A protein surface that mixes oily side chains with charges of both signs sets a binder two tasks: cover the nonpolar patches, and leave each nearby charge with either water or a partner. The site considered here, on ribonuclease E inhibitor RraB from Alphaproteobacteria, is such a surface.

The target sequence: MPVFEQHGKYRLERDGFILKLDASGQVNDETILAYTQEVLDAVQEFGGEPFAIYSRYDGQVLLTHEAESRLRDNIAERVAAGMCAAALNLNNSDYRLIVAAQIGGLYEEMGVPWREFEKYEDAKSWLEAHIADARQRASG

The starting design, a 76-residue minibinder: NLFSAFDFEEFEKRLDKYAENLPPSEIEEFIESFKSLKELYDEKAEKDGDNAEPFAEQLGKLIEKYEKVLEERKAQ

In silico complex, binder last:
Amino acid sequence: MPVFEQHGKYRLERDGFILKLDASGQVNDETILAYTQEVLDAVQEFGGEPFAIYSRYDGQVLLTHEAESRLRDNIAERVAAGMCAAALNLNNSDYRLIVAAQIGGLYEEMGVPWREFEKYEDAKSWLEAHIADARQRASG
Amino acid sequence: NLFSAFDFEEFEKRLDKYAENLPPSEIEEFIESFKSLKELYDEKAEKDGDNAEPFAEQLGKLIEKYEKVLEERKAQ
Repeated sequence: MPVFEQHGKYRLERDGFILKLDASGQVNDETILAYTQEVLDAVQEFGGEPFAIYSRYDGQVLLTHEAESRLRDNIAERVAAGMCAAALNLNNSDYRLIVAAQIGGLYEEMGVPWREFEKYEDAKSWLEAHIADARQRASG
Repeated sequence: NLFSAFDFEEFEKRLDKYAENLPPSEIEEFIESFKSLKELYDEKAEKDGDNAEPFAEQLGKLIEKYEKVLEERKAQ
């Protein structure tokens, strides 16, 4: 297995009904498990209301199949909790296209609208439109 | 076995779909990423043998495939 025993960094931040995830360094299976659990804890604060995620992966982030499988289960739980859209920023990723294919593929499997963005401001506008649409459907 | 945990067919399918309309410069980026990843697996295969060798071989086939895609899109 080409994965090294190194720990990446991650940070989770809330902007209204958008969770912002930043992950950097060499992110291994344990780091993926840690931040995905923290995401599940954070979405409880939305109380079942529609929300979205903006994820930035910098540097040498690369998902093994096992990490991908765990993320798949986690995304399914996010969808059940109200996740309605996802944005991905890979501007500083060493494996941008591979990561986009891996993570975008997971979103497609779950029926989650997703897109790559270069700037958070553009992603925020797109994500908020999806949240508004989802809230309208829940109201109606 | 490490490579029983990799679903290379689904991996390649996702890559192909994502790369379907990429310009030559981004196909070049794909190829460079595959080469970097293959180099890691080649080194691992020299140490571990069976665990890394099948995936490195499949990456080699992906590199050849995408080099052909690159030439085709440059000719457009």

Every structure and every effect on binding described here is computed rather than measured. Each trial mutates the best design so far, called the working design, and is judged against it.

## Trial 1: R14K

The predicted effect of R14K on binding is roughly neutral. Lysine keeps the positive charge of binder Arg14, in the first helix, but neither version settles into a reliable position on the target, so there are no contacts to compare. The starting sequence remains the working design.

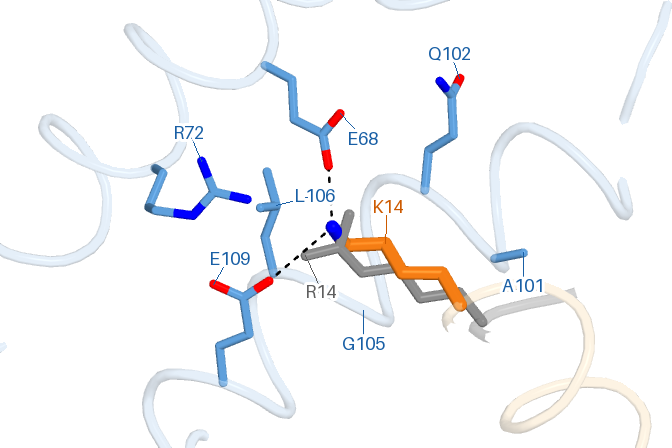
R14K, with the old side chain in gray, the new one in orange, and target residues including Glu68, Arg72 and Glu109 in blue. Dashes in these pictures mark polar contacts in a single prediction; some don't hold up in repeat predictions, and the text doesn't count them.

## Trial 2: L15Y and F30W

The variant with L15Y and F30W is expected to bind more weakly than the working design. Both mutations enlarge a side chain, one in the binder's first helix and one in its second. The placement is still uncertain, and neither can be blamed individually. Both are dropped.

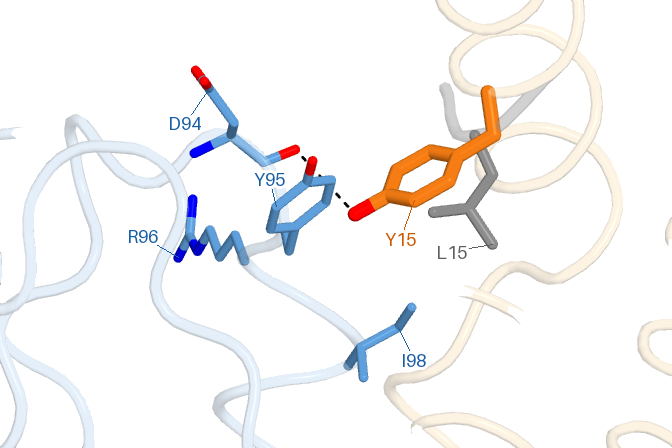
L15Y near target Asp94, Tyr95, Arg96 and Ile98, with the old binder laid onto the new pose.

## Trial 3: R14N

With R14N, the binder is predicted to hold the target more loosely. Asparagine gives up the length and charge that lysine preserves. Either could matter, but no dependable contacts are available to decide. Binder Arg14 stays.

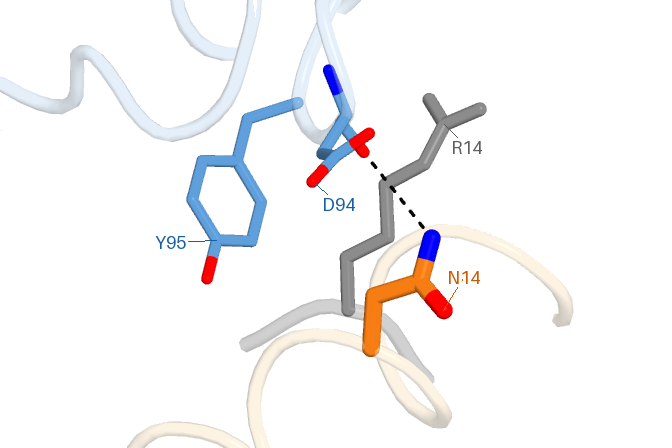
R14N near target Asp94 and Tyr95, with the old binder superimposed on the new pose.

## Trial 4: L15E

In the L15E variant, predicted recognition of the target is poorer than in the working design. A carboxylate is costly to remove from water, so binder position 15 may need to be nonpolar, although the unresolved binding mode cannot confirm this. Leucine is retained.

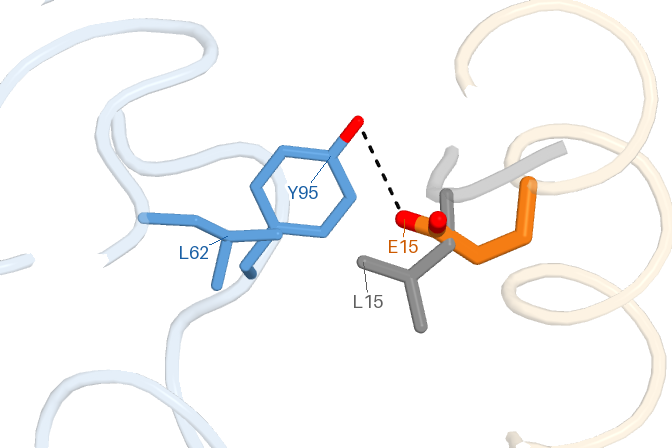
L15E near target Leu62 and Tyr95, with the old binder overlaid on the new pose.

## Trial 5: F30M

For F30M, the computed verdict is that binding is stabilized. The binder now adopts a well-defined position, with Met30 in its second helix resting against target Leu97. Methionine is hydrophobic like phenylalanine but slimmer and more flexible, which may let this helix settle against the target. F30M enters the working design.

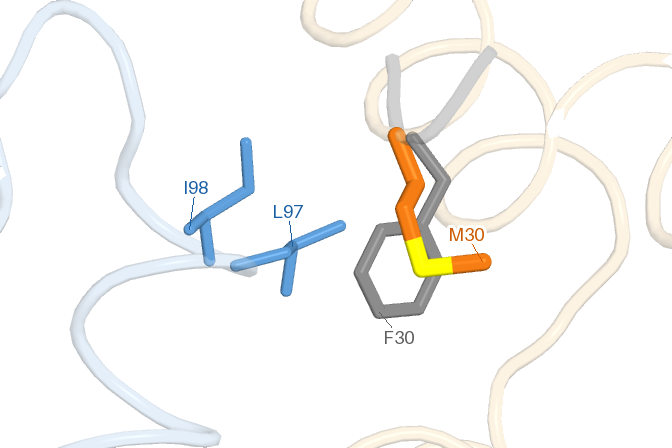
F30M beside target Leu97 and Ile98.

## Trial 6: S33D

Bearing S33D, the binder is predicted to bind more strongly. Binder Ser33, in the second helix, only grazes target Asp94, Tyr95 and Ile98, whereas aspartate lies against Tyr95 and Ile98. It forms no salt bridge, so the benefit may come from a closer fit.

Contacts also shift elsewhere. Binder Leu2 meets target Thr64, and binder Lys17 pairs with target Glu108. Binder Ala5 and Arg14 lose their hydrogen bonds to the target backbone at His65 and Gly105, and binder Phe6 leaves target Leu63. S33D is carried forward.

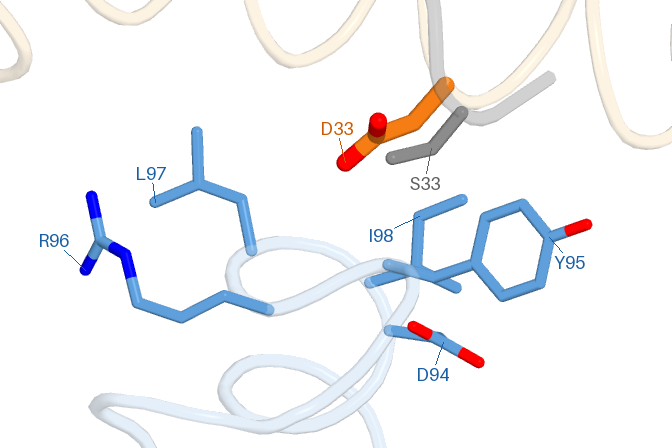
S33D beside the target stretch from Asp94 to Ile98.

## Trial 7: R14W

Judged against the working design, the modelled effect of R14W is about neutral. Binder Arg14 forms salt bridges with target Glu68 and Glu109 and touches Gly105, but sits near the like charge of target Arg72. Tryptophan instead covers target Gly105, Glu108 and Glu109. Binder Phe6 also gains contact with target Leu62 and Ile98, while binder Leu2 leaves target Thr64. Added packing and relief from repulsion plausibly offset the lost ion pairs. Arginine stays.

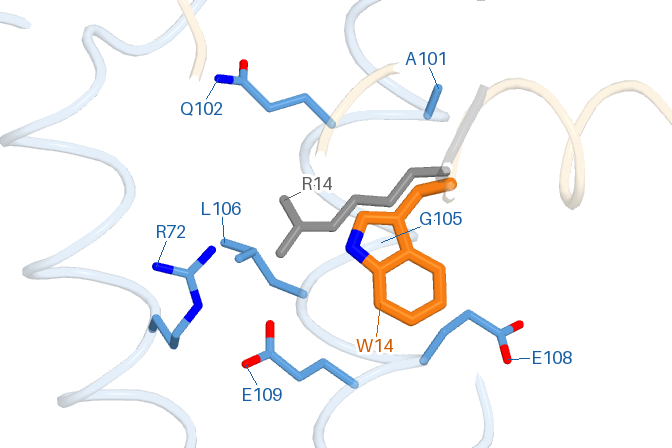
R14W among target residues including Arg72, Gly105, Glu108 and Glu109.

## Trial 8: Y18A

The Y18A variant is expected to show far weaker binding. From the first helix, binder Tyr18 nestles against target Leu97, Ala100, Ala101, Trp114 and Glu116, and hydrogen-bonds to Glu116. With only a methyl group there, the binder can no longer be placed reliably, which suggests that the tyrosine is an anchor. It is kept.

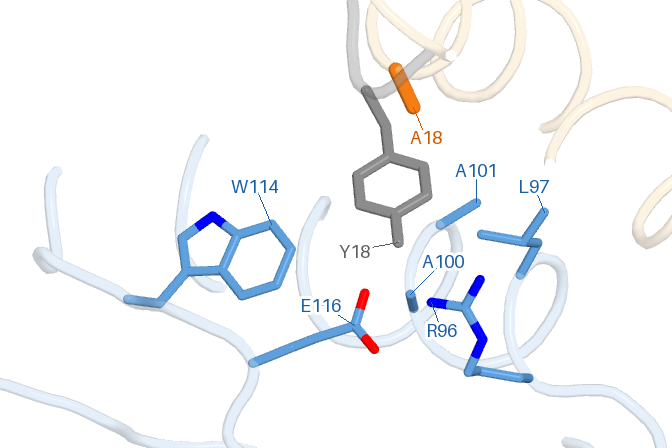
Y18A among target residues including Leu97, Ala100, Ala101, Trp114 and Glu116.

## Trial 9: F3P and E10L

Together, F3P and E10L give a binder predicted to be tighter than the working design. In the binder's opening loop, Phe3 has no lasting contact, while Pro3 sits against target Leu62, Leu63 and Thr64. Binder Asn1 gains a backbone hydrogen bond to target Gln60, and binder Leu2 releases target Thr64.

In the first helix, binder Glu10 lies near another acid, target Glu109. Leucine removes that like-charge pairing and merely brushes target Glu68 and Glu109. A better-seated loop, reduced repulsion or both could explain the gain. Both mutations are adopted.

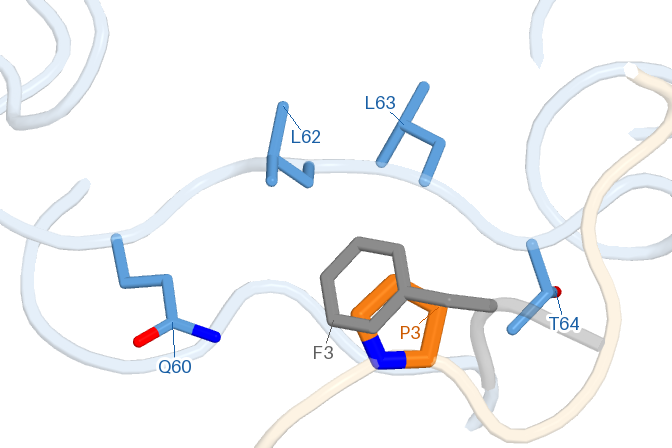
F3P beside target Gln60, Leu62, Leu63 and Thr64.

## Trial 10: E29Q

In the E29Q variant, computed recognition of the target is poorer. Binder Glu29, in the second helix, leans on target Leu97 and forms a salt bridge with target Arg96. Glutamine keeps the Leu97 contact but loses the bridge. Because the two side chains are nearly the same size, charge is the likely cause. Glutamate stays.

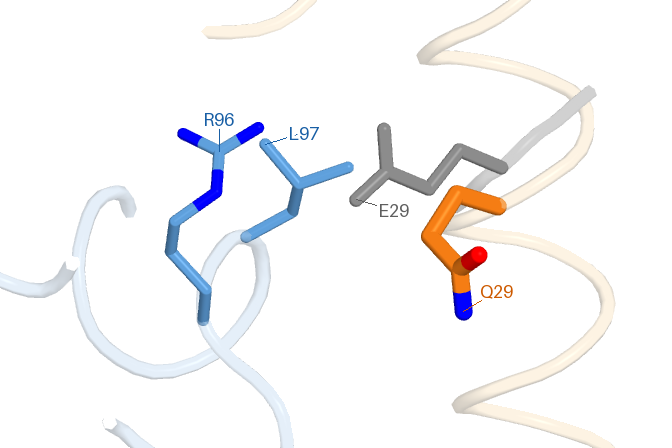
E29Q beside target Arg96 and Leu97.

## Trial 11: L15Y

For L15Y on its own, the predicted verdict is a large destabilization of binding. Binder Leu15 fits against target Ala101, and with tyrosine the complex loses its defined arrangement. Packing against an alanine brings helices close together, probably leaving too little room for a ring. Together with L15E, this suggests a need for a moderately sized nonpolar residue. Leucine remains.

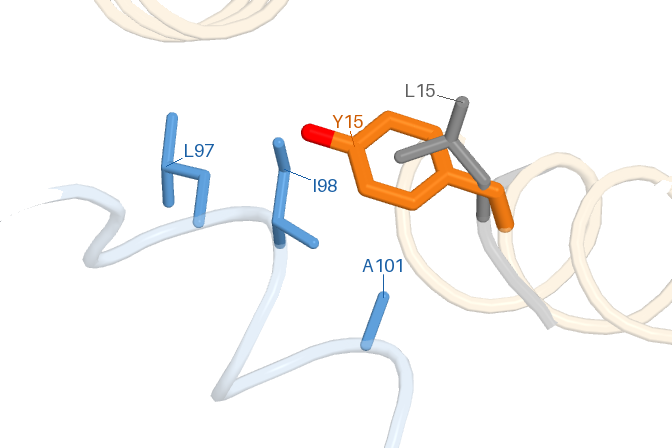
L15Y beside target Leu97, Ile98 and Ala101.

## Trial 12: F11L

Carrying F11L, the binder is modelled as binding more strongly. Binder Phe11, in the first helix, presses on target Ile98 and Gln102, which leucine only skims. Meanwhile, binder Arg14 gains contact with target Ala101. Trimming a side chain may therefore help its neighbours fit, even as its own contacts lighten. F11L joins the working design.

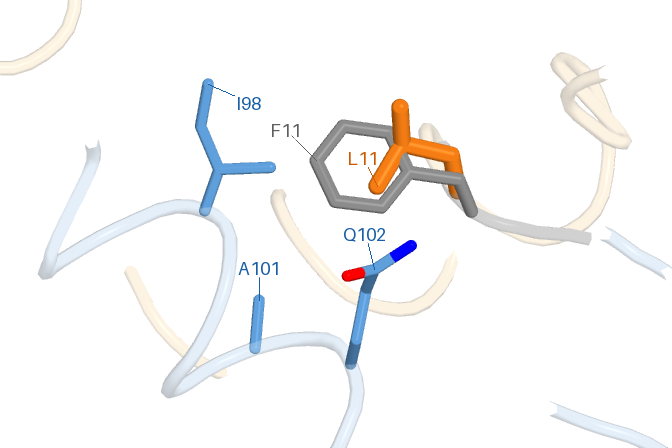
F11L beside target Ile98, Ala101 and Gln102.

## Trial 13: Y18I and D33V

The predicted effect of Y18I with D33V is a reduction in binding. Of the tyrosine's partners, binder Ile18 keeps only target Ala101, while binder Val33 meets target Tyr95 as aspartate does. Binder Asn1, Arg14 and Glu29 also lose their links to target Gln60, Leu106 and Arg96, respectively. Y18A makes the missing tyrosine a reasonable suspect, but this trial cannot separate the mutations. Neither is kept.

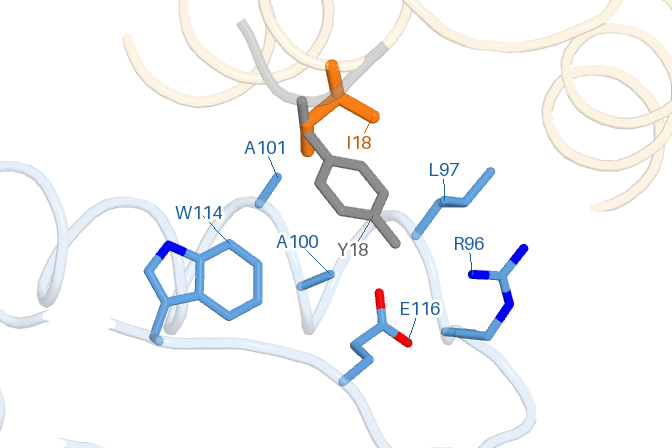
Y18I among target residues including Leu97, Ala101, Trp114 and Glu116.

## Trial 14: D7N

The D7N variant is expected to bind about on par with the working design. Asp7, in the binder's opening loop, scarcely reaches target His65, whereas asparagine lies against it and forms a hydrogen bond. Such a bond replaces others made with water, which may be why it brings no clear gain. Aspartate stays.

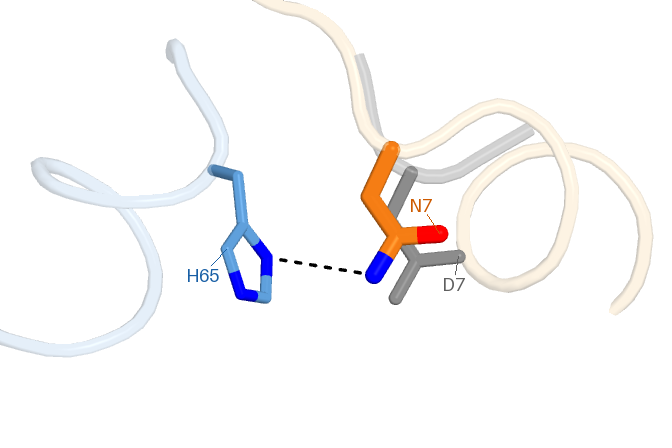
D7N beside target His65.

## Trial 15: D33F

With D33F, the predicted hold on the target is far looser. Binder Asp33 now contacts target Tyr95, and phenylalanine extends this to target Leu62 and Ile98. However, binder Tyr18 loses its packing with target Glu116, binder Glu29 its salt bridge with target Arg96, and binder Leu37 its contact with target Leu62. The ring seems to make room for itself at the expense of more useful interactions. D33F is discarded.

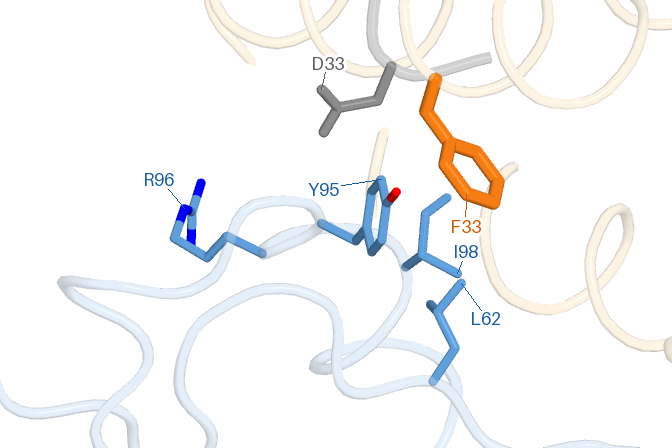
D33F among target Leu62, Tyr95, Arg96 and Ile98.

## Trial 16: L10R and D33M

In the variant with L10R and D33M, modelled recognition is much poorer. Binder Leu10 lightly touches target Glu68 and Arg72, and arginine brings a like charge close to the latter. Binder Met33 reaches beyond target Tyr95 to Arg96 and Leu97, while binder Tyr18 loses target Ala101. Repulsion, crowding or both may be responsible. The working design is unchanged.

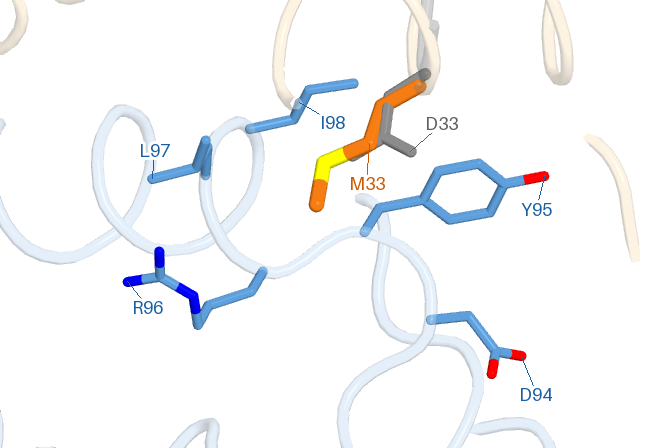
D33M beside the target stretch from Asp94 to Ile98.

## Trial 17: S4H, S36T and L59F

The combination of S4H, S36T and L59F is computed to stabilize binding. In the binder's second helix, Thr36 rests on target Tyr95, which serine only grazes. Binder His4, in the opening loop, keeps serine's faint contact with target Thr64 and brushes target Asp29. Position 59, in the binder's third helix, has no persistent target contact before or after.

Elsewhere, binder Arg14 gains packing with target Gln102 and a hydrogen bond to the backbone of target Gly105, and binder Leu15 reaches target Ile98. Threonine's extra methyl group is one possible contributor, but no mutation is tested alone. All three are carried forward.

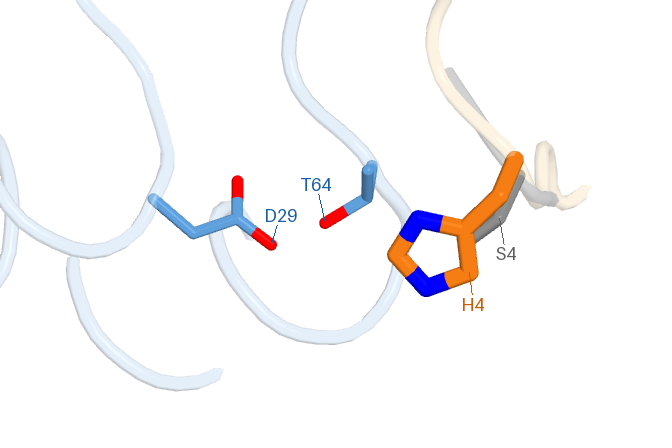
S4H near target Asp29 and Thr64.

## Trial 18: L10M

Bearing L10M, the binder is predicted to bind with essentially unchanged strength. Like leucine, methionine makes only glancing contact with target Glu68 and Arg72, and it also skims target Glu109. This peripheral position appears to accept either uncharged side chain. Leucine stays.

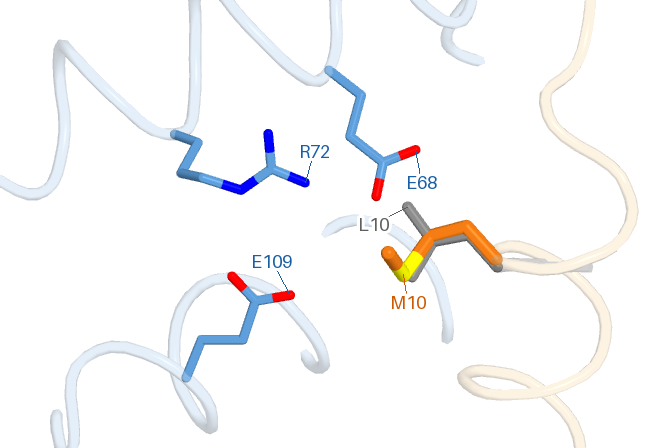
L10M near target Glu68, Arg72 and Glu109.

## What this target wants from a binder

The best design overall carries F3P, S4H, E10L, F11L, F30M, S33D, S36T and L59F. Its interface is confidently modelled, and its predicted binding is far better than that of the starting design.

Its sequence: NLPHAFDFELLEKRLDKYAENLPPSEIEEMIEDFKTLKELYDEKAEKDGDNAEPFAEQFGKLIEKYEKVLEERKAQ

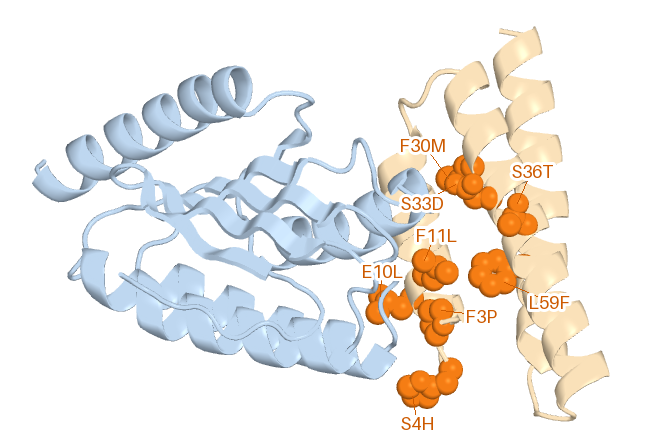
The final complex, with the target in pale blue, the binder in pale orange, and side chains that differ from the start as orange spheres.

The predictions favor a close-fitting nonpolar centre over the target helix that carries Leu97, Ile98 and Ala101. Binder Tyr18 appears to anchor it, combining broad ring packing with a hydrogen bond to target Glu116. Around it, binder Leu11, Leu15 and Met30 each fare better than the aromatic alternative compared directly. Binder Asp33, Thr36 and Leu37 gather around target Tyr95, and binder Phe34 covers target Ile98, although positions 34 and 37 are untested.

At the edges, the predictions favor matched charges. Binder Glu29 should stay acidic to pair with target Arg96, as the untested binder Glu26 also does. Binder Arg14 bridges to target Glu68 and Glu109, though tryptophan serves about as well. An uncharged residue seems to suit binder position 10, which faces target charges of both signs. The binder's opening loop extends the interface, with Pro3 against target Leu62 and Thr64, and backbone hydrogen bonds linking binder Asn1 and Ala5 to target Gln60 and His65.

On the binder, the predictions argue against shrinking Tyr18, shortening Arg14 to asparagine, neutralizing Glu29, putting tyrosine or glutamate at position 15, and placing a bulky hydrophobic side chain at position 33.